# Nanobody variants against a GNAT-family acetyltransferase

The target is a GNAT-family acetyltransferase from Rhodobacterales, possibly a single domain of the full protein. The site is a patch of β-strands and neighbouring loops, and the binder is a 117-residue nanobody.

Target sequence: MSRLLTAILKAKNSPRPSAPEDVLARYIEDPDRIACTLAEAGGEVIGFQSLKRARAGNPYGVTPGWGIIGTYVDANHNGRGIGRRLFDVSHRAAIEAGLPAIDASIGHANTGGQAYYEAMGFRNYGETPSAVMKKFTLS

Starting nanobody: QLQLVESGGGLVQAGGSLRLSCTASGSVRDMGWFRQGPGKEREFVASIYVGNGETYYVDSVKGRFTISRDNAKNTLYLQMNSLKSEDTAVYYCAAANVRGGKRYMHWGKGTRVTVSS

The two are predicted to dock like this:
């Protein structure tokens, strides 16, 4: 029905996807999780955003104590404000957790993802062969 | 100290093929190929994530180039088919590792590819 169930952003406690459910469940069950927010339309997950705290020695190479953010929004629902609504929740959670910054790593060819994080206020601070690295600074 | 040694560059006619190789001296998380054409900035070509083997390509090379890796030999490959004059560039192997919570890009010295029309 309405994929613009844009008011339906769920915290951790209501995941719904099938194949991505295994991936999403690992984000929800991560002991370093700060927030995991879902967007649904028609009973299907059409987007999610995870925020967790980076440990020393984390496999992502993110500065310990920063946030690590990951975003998925179904391509069929791009441009409907879902990503901004997801980040509103994650941003508040980052402030409440006292994070100094949030890392986003985005594929070099993923221009849409790069543009999304720029629009949210993230700025480039490095790169790897697989990603452009952007950060959102909190004070 | 991570070392990256590229090989396989050369002169080739348009429509031809080349295979580039890059051997890393140590453990790395990501590897990829970048290129710098005459008078241009260095650009991303392709990458492969060591963990799950996922590959990514810039649109201009999709269907023509194939990145692959031999994990046992710590060697990255770029098979370049249907070469065009626009592919003329110095090709750089790049790798990243994790050190001290930071990610650093390591670069090879590059190998030149010239595509004559």
């Amino acid at each position: 029905m309405s994929r613009l169930l844009t008011a339906i952003l769920k915290a951790k406690n209501s995941p719904r996807p099938s194949a991505p459910e295994d991936v999403l469940a690992r984000y929800i069950e991560d002991p370093d999780r700060i927030a995991c927010t879902l967007a649904e339309a028609g009973g299907e997950v059409i987007g999610f955003q995870s925020l967790k705290r980076a440990r020393a020695g984390n496999p992502y190479g993110v500065t310990p104590g920063w946030g690590i953010i990951g975003t998925y929004v179904d391509a069929n629902h791009n441009g409907r404000g879902i990503g901004r609504r997801l980040f509103d929740v994650s941003h508040r959670a980052a402030i409440e957790a006292g994070l100094p910054a949030i890392d986003a790593s985005i594929g070099h060819a993923n221009t849409g993802g790069q543009a999304y994080y720029e629009a949210m206020g993230f700025r480039n601070y490095g790169e790897t062969p697989s990603a452009v690295m952007k950060k959102f600074t909190l004070s | 100290q991570l070392q990256l040694v590229e090989s396989g560059g050369g002169l080739v006619q348009a429509g031809g093929s080349l295979r580039l190789s890059c051997t890393a001296s140590g453990s790395v998380r990501d590897m990829g190929w970048f290129r710098q054409g005459p008078g241009k900035e260095r650009e991303f070509v392709a990458s492969i994530y060591v963990g799950n083997g996922e590959t990514y390509y810039v649109d201009s090379v999709k269907g023509r180039f194939t990145i692959s890796r031999d994990n046992a030999k710590n060697t990255l490959y770029l098979q370049m088919n249907s070469l065009k004059s626009e592919d003329t560039a110095v090709y750089y192997c790049a790798a990243a590792n994790v050190r001290g919570g930071k990610r650093y890009m390591h670069w090879g010295k590059g190998t030149r590819v010239t595509v004559s029309s």

Numbering runs sequentially along each chain, without an antibody scheme. At the start, binder D30, F34, A96 and M105 gather around target E127 to S130, and binder F44 lies against target H108. Binder R103 reaches between the target's Y60–G61 loop and its strands, forming a salt bridge with target D103.

All structures and outcomes here are computed predictions, plausible but untested by experiment. Mutations are always in the binder, and each set is made on the working design, the best so far.

## Design 1: R29V+S47Y

With R29V+S47Y built in, the nanobody is predicted to be a far looser partner. Binder R29 had hydrogen-bonded to the backbone of target P59, while S47 grazed target P129 and S130. The variant has no reliable pose, so a lost bond and crowding by tyrosine are only possible explanations.

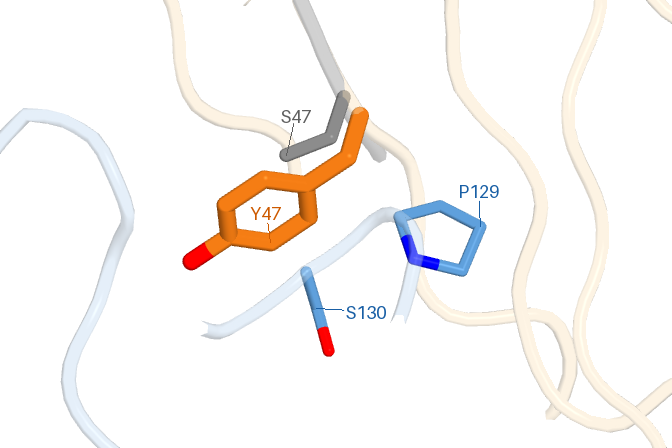
S47Y beside target P129 and S130, with the old side chain gray, the new one orange and target residues blue. Throughout, dashed lines are the polar contacts of just the one model drawn; some don't hold up in repeat predictions, and the text doesn't count them.

## Design 2: R29S+S47K+R103N

The prediction places R29S+S47K+R103N far below the working design, without a dependable pose. Besides its salt bridge, binder R103 had hydrogen-bonded to target Y60 and S105 and lain against G61, T128 and M133. Short, neutral asparagine probably cannot do all that, though the other mutations may share the blame.

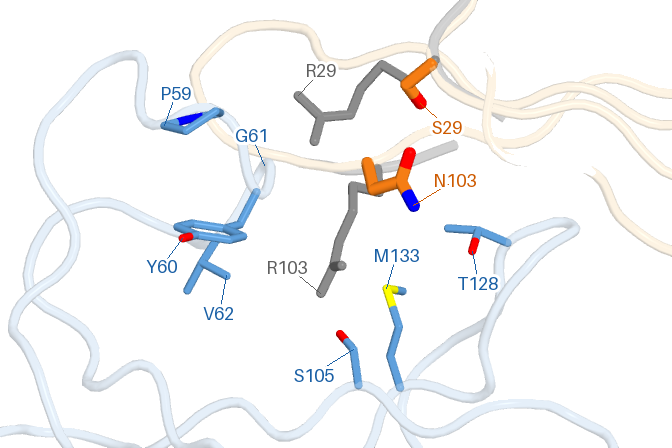
R103N and R29S, laid onto the earlier pose, near target P59, Y60, G61, T128 and M133.

## Design 3: A95V+A96Y

Given A95V+A96Y, modelled binding drops. Binder position 95 still only brushes target P129. Y96 adds packing on P129 to alanine's contact with target T128, but binder R103 loses its contacts with target S105 and T128 while gaining a bond to the G61 backbone. The ring may be competing with the arginine for room.

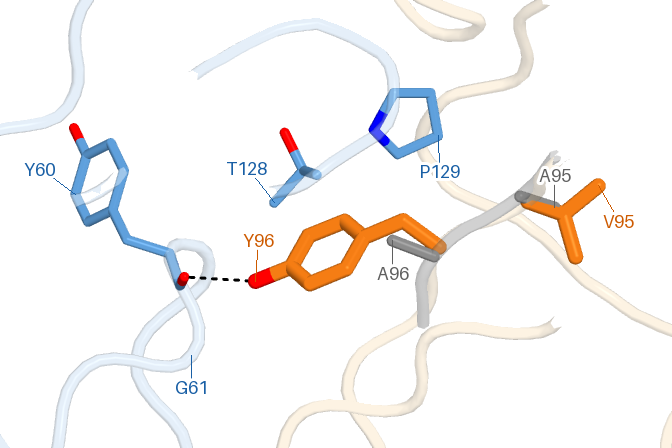
A96Y and A95V with target Y60, G61, T128 and P129.

## Design 4: A96Y+V98Y

The bottom line on A96Y+V98Y is that predicted binding is about the same. Binder R103 again loses target S105 and T128. However, Y98 reaches target G61, where valine had no steady contact, and binder S47 and Y49 engage target S130. Gains and losses plausibly cancel, and the starting nanobody remains the working design.

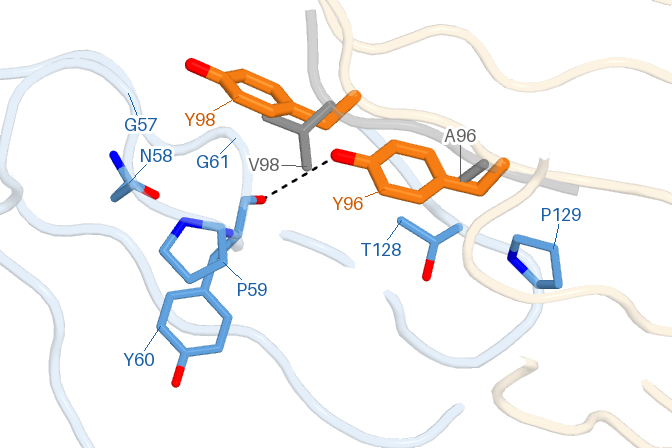
A96Y and V98Y with the target's G57–G61 stretch, T128 and P129.

## Design 5: V28T+A96G

The V28T+A96G variant is expected to gain a great deal of affinity, and it becomes the working design. Binder position 28 has no steady contact before or after. G96 gives up packing on target T128 and merely skims P129. At target S130, binder S47 gains a hydrogen bond and D30 loses packing. Removing a methyl may let the surfaces settle together, but neither mutation is tested alone.

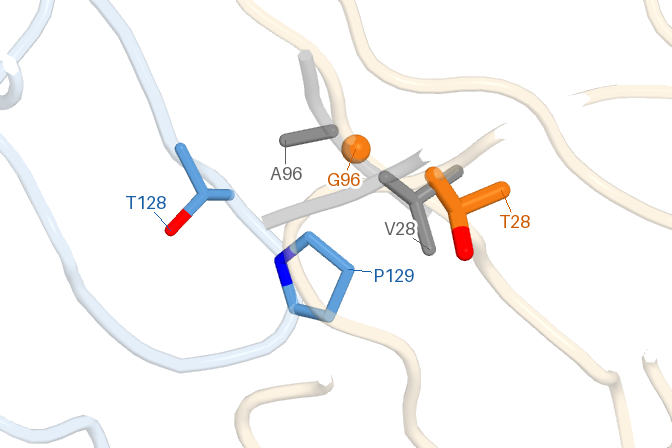
A96G and V28T with target T128 and P129.

## Design 6: A95V+R103I+M105N

Engineering in A95V+R103I+M105N gives the target a looser predicted partner. Binder I103 touches target G126 and M133 but lacks arginine's salt bridge and hydrogen bonds. N105 trades methionine's packing along target E127 to P129 for a bond to the E127 backbone, and V95 stays marginal. New contacts from binder Y49 and E54 to target Y60 apparently fail to compensate.

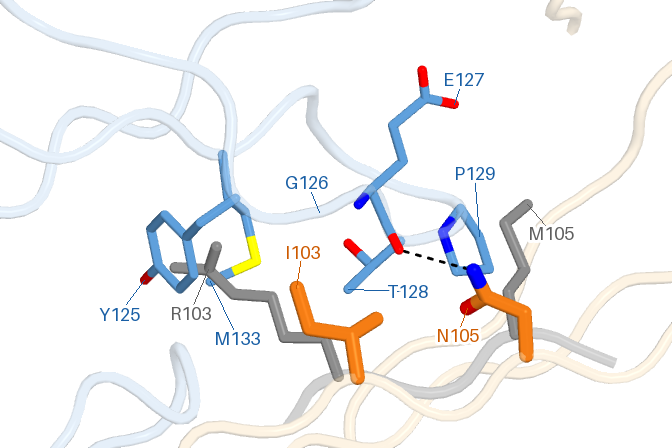
R103I and M105N near target Y125 to P129 and M133, with the old binder laid onto the new pose.

## Design 7: D30Y+I48H+A95M

D30Y+I48H+A95M is computed to fall far below the working design, and its placement is uncertain. Binder D30 had rested on target P129 and hydrogen-bonded to both the backbone and side chain of S130, an arrangement tyrosine is unlikely to reproduce. Binder I48 and A95 had little or no contact, so their replacements might act through the nanobody's own fold.

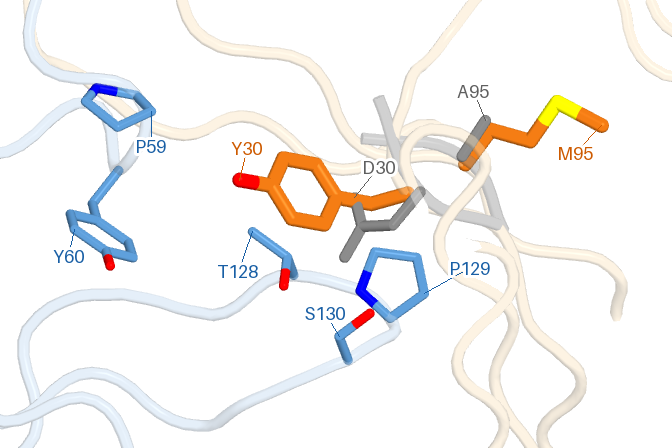
D30Y and A95M with target P59, Y60 and T128 to S130.

## Design 8: N97T+V98I+Y104G

With N97T+V98I+Y104G, predicted binding rises, and all three mutations are carried forward. Binder V98 already leans on target G61 in the working design, and isoleucine does the same. Binder positions 97 and 104 have no steady contact in either version, so the contacts do not explain the gain.

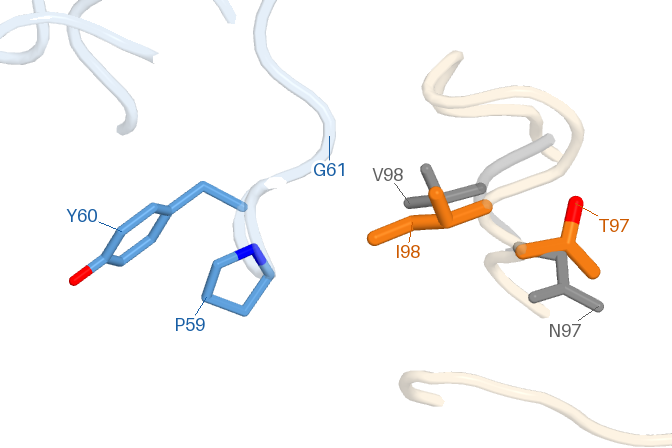
V98I and N97T beside target P59, Y60 and G61.

## Design 9: D30S+S47G+Y49F

The verdict on D30S+S47G+Y49F is much poorer predicted binding. Binder S30 still touches target P129 but loses aspartate's hydrogen bonds to target S130. G47 loses serine's bond to that same residue, and F49 hardly reaches it. Stripping the polar groups around target S130 all at once is the likely cost.

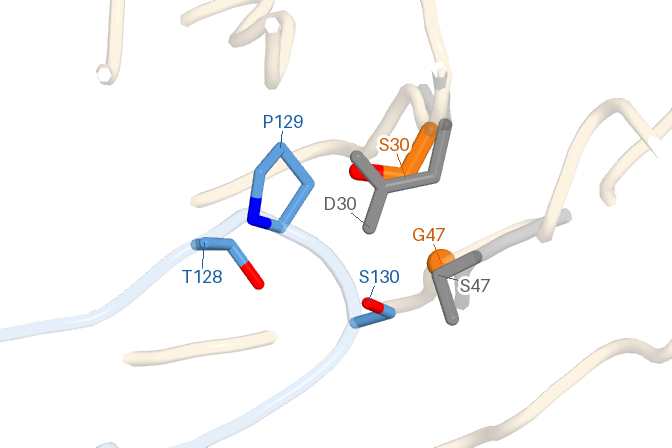
D30S and S47G with target T128, P129 and S130.

## Design 10: M31I+R103K

The M31I+R103K variant is expected to lose much of its affinity. Binder position 31 remains at the fringe of target P129. K103 keeps the charge and packing and bonds to the target Y60 backbone, yet loses the salt bridge to target D103 and the bond to Y125. Binder S47 and Y49 also let go of target S130. This suggests that arginine's branched guanidinium matters beyond its charge, although M31I may contribute.

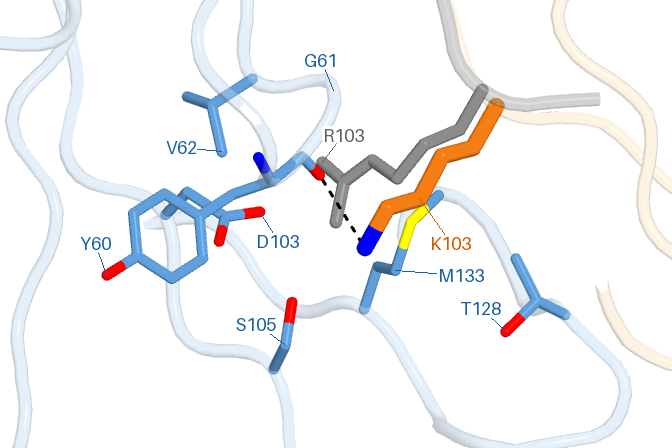
R103K among target Y60, G61, D103, S105, T128 and M133.

## Design 11: R29T+K102R

Carrying R29T+K102R, the nanobody is predicted to be an essentially unchanged partner, and the pair is not kept. By now binder R29 only grazes target P59 and Y60, so threonine forfeits little by making no steady contact. Binder position 102 skims target G61 with either side chain, and T63 too as arginine.

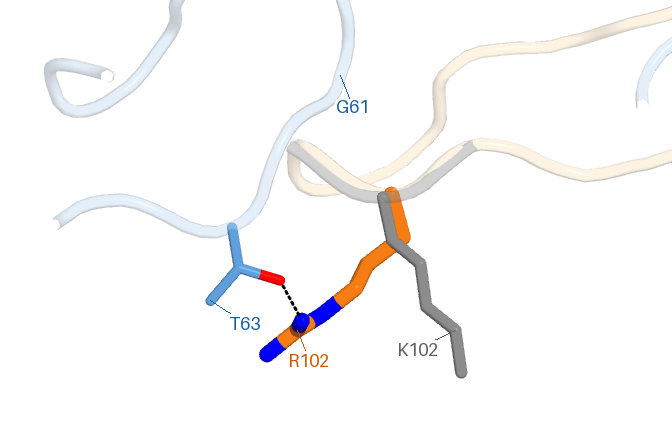
K102R near target G61 and T63.

## Design 12: Y49L+A95L+R103Y

Modelling puts Y49L+A95L+R103Y far below the working design. Binder Y103 packs broadly and bonds to the backbone of target G61 and V62, but cannot form the salt bridge. L49 retreats from target S130, L95 stays marginal, and binder R42 loses its salt bridge to target E127. Aromatic packing seems a poor exchange for these losses.

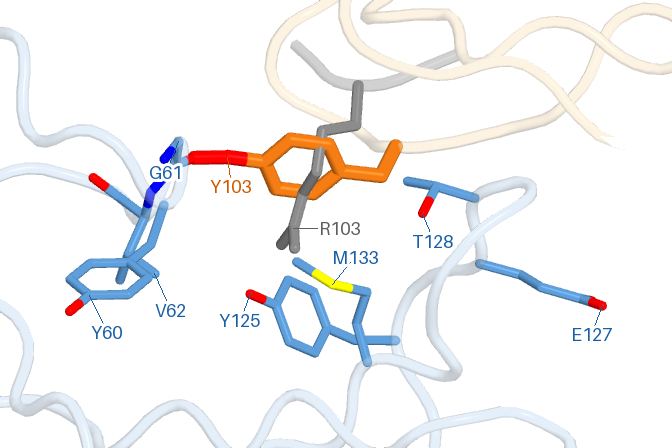
R103Y near target G61, V62, Y125, T128 and M133, with the old binder laid onto the new pose.

## Design 13: S47Y+I98Q+G101Y

Given S47Y+I98Q+G101Y, computed binding drops. Where glycine scarcely touched, binder Y101 lies along target G61 to P64 and bonds to the G57 backbone. But Y47 packs against target P129 and S130 without serine's hydrogen bond, Q98 slips from target G61, and binder R42 loses its salt bridge. Extra contact at the edge apparently does not repay disturbing the centre.

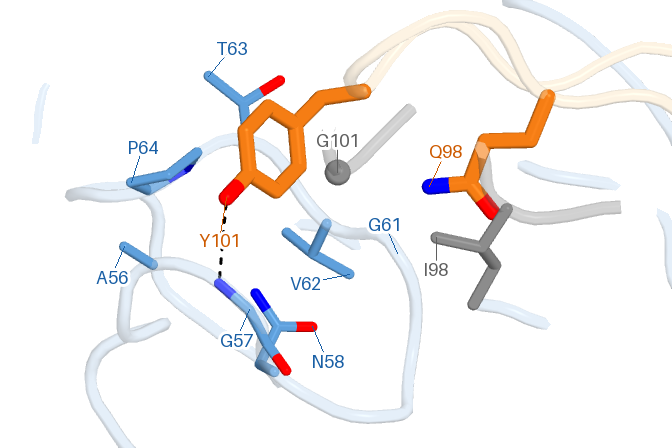
G101Y and I98Q beside target G57 and G61 to P64.

## Design 14: D30F+S47K+R103S

For D30F+S47K+R103S, the upshot is far poorer predicted binding, with no trustworthy pose. The mutations replace both hydrogen-bond partners of target S130 and the arginine that pairs with target D103. Losing both polar anchors probably accounts for the result.

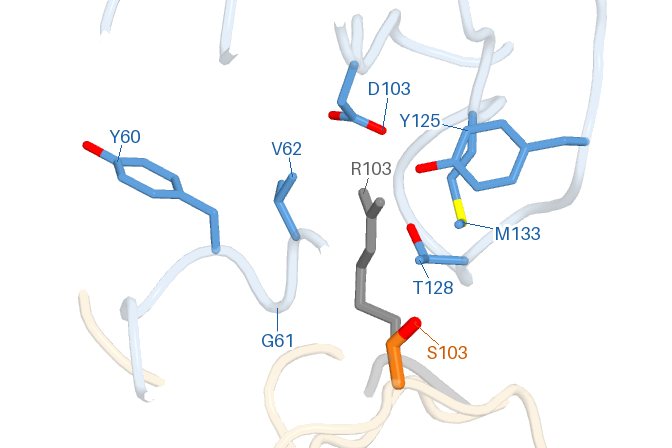
R103S, laid onto the earlier pose, among target G61, D103, Y125, T128 and M133.

## Design 15: D30Y+R103P+M105L

The D30Y+R103P+M105L variant is predicted to lose affinity heavily, and its new contacts cannot be assigned. It removes the binder's aspartate at target S130 and its methionine along target E127 to P129. Proline offers none of arginine's polar chemistry and may also distort the binder's loop.

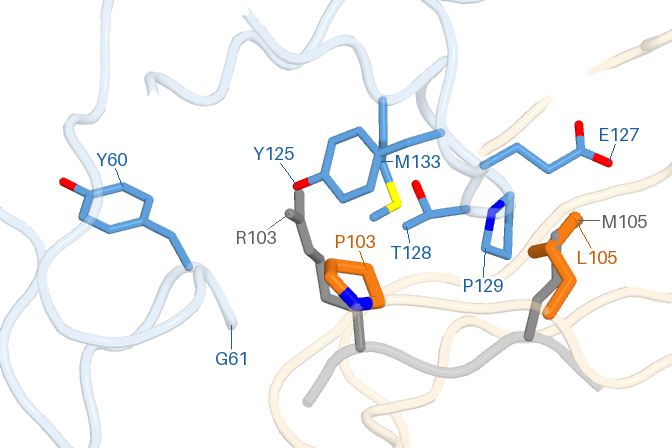
R103P and M105L, laid onto the earlier pose, near target G61, Y125, E127 to P129 and M133.

## What this target wants from a binder

The best overall is design 8, which carries V28T+A96G+N97T+V98I+Y104G and is predicted to bind far better than the start, with a confidently modelled interface.

Final nanobody: QLQLVESGGGLVQAGGSLRLSCTASGSTRDMGWFRQGPGKEREFVASIYVGNGETYYVDSVKGRFTISRDNAKNTLYLQMNSLKSEDTAVYYCAAGTIRGGKRGMHWGKGTRVTVSS

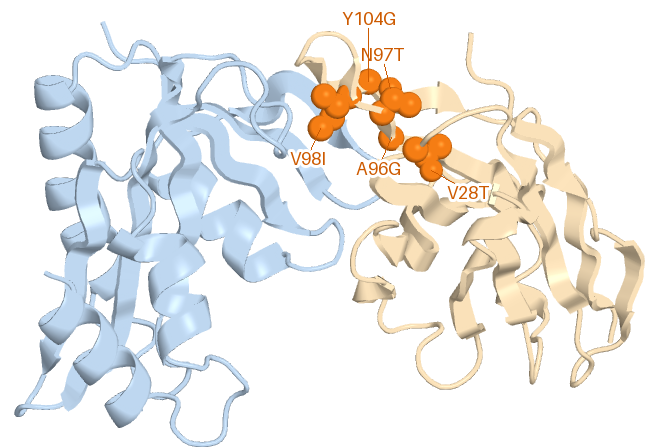
The final complex, with the target pale blue, the binder pale orange and side chains that differ from the start as orange spheres.

The predictions favor two polar anchors. One is arginine at binder position 103, which pairs with target D103, bonds to Y125 and the G61 backbone, and lies over T128 and M133. The other is compact, hydrogen-bonding D30 and S47 in the binder, supported by Y49, around target S130.

Around these, binder M105, F34 and A94 provide nonpolar packing at target P129, F44 covers target H108 and A109, I98 meets target G61, and R42 pairs with target E127. The favored design has glycine at binder position 96, while positions 29 and 102 tolerate at least some change.

The predictions disfavor every design that replaces binder R103, even with lysine, or alters D30 or S47, or enlarges A95. Because mutations always come in groups, their individual roles remain inferences, but preserving the anchors generally fares better than adding bulky side chains for extra contact.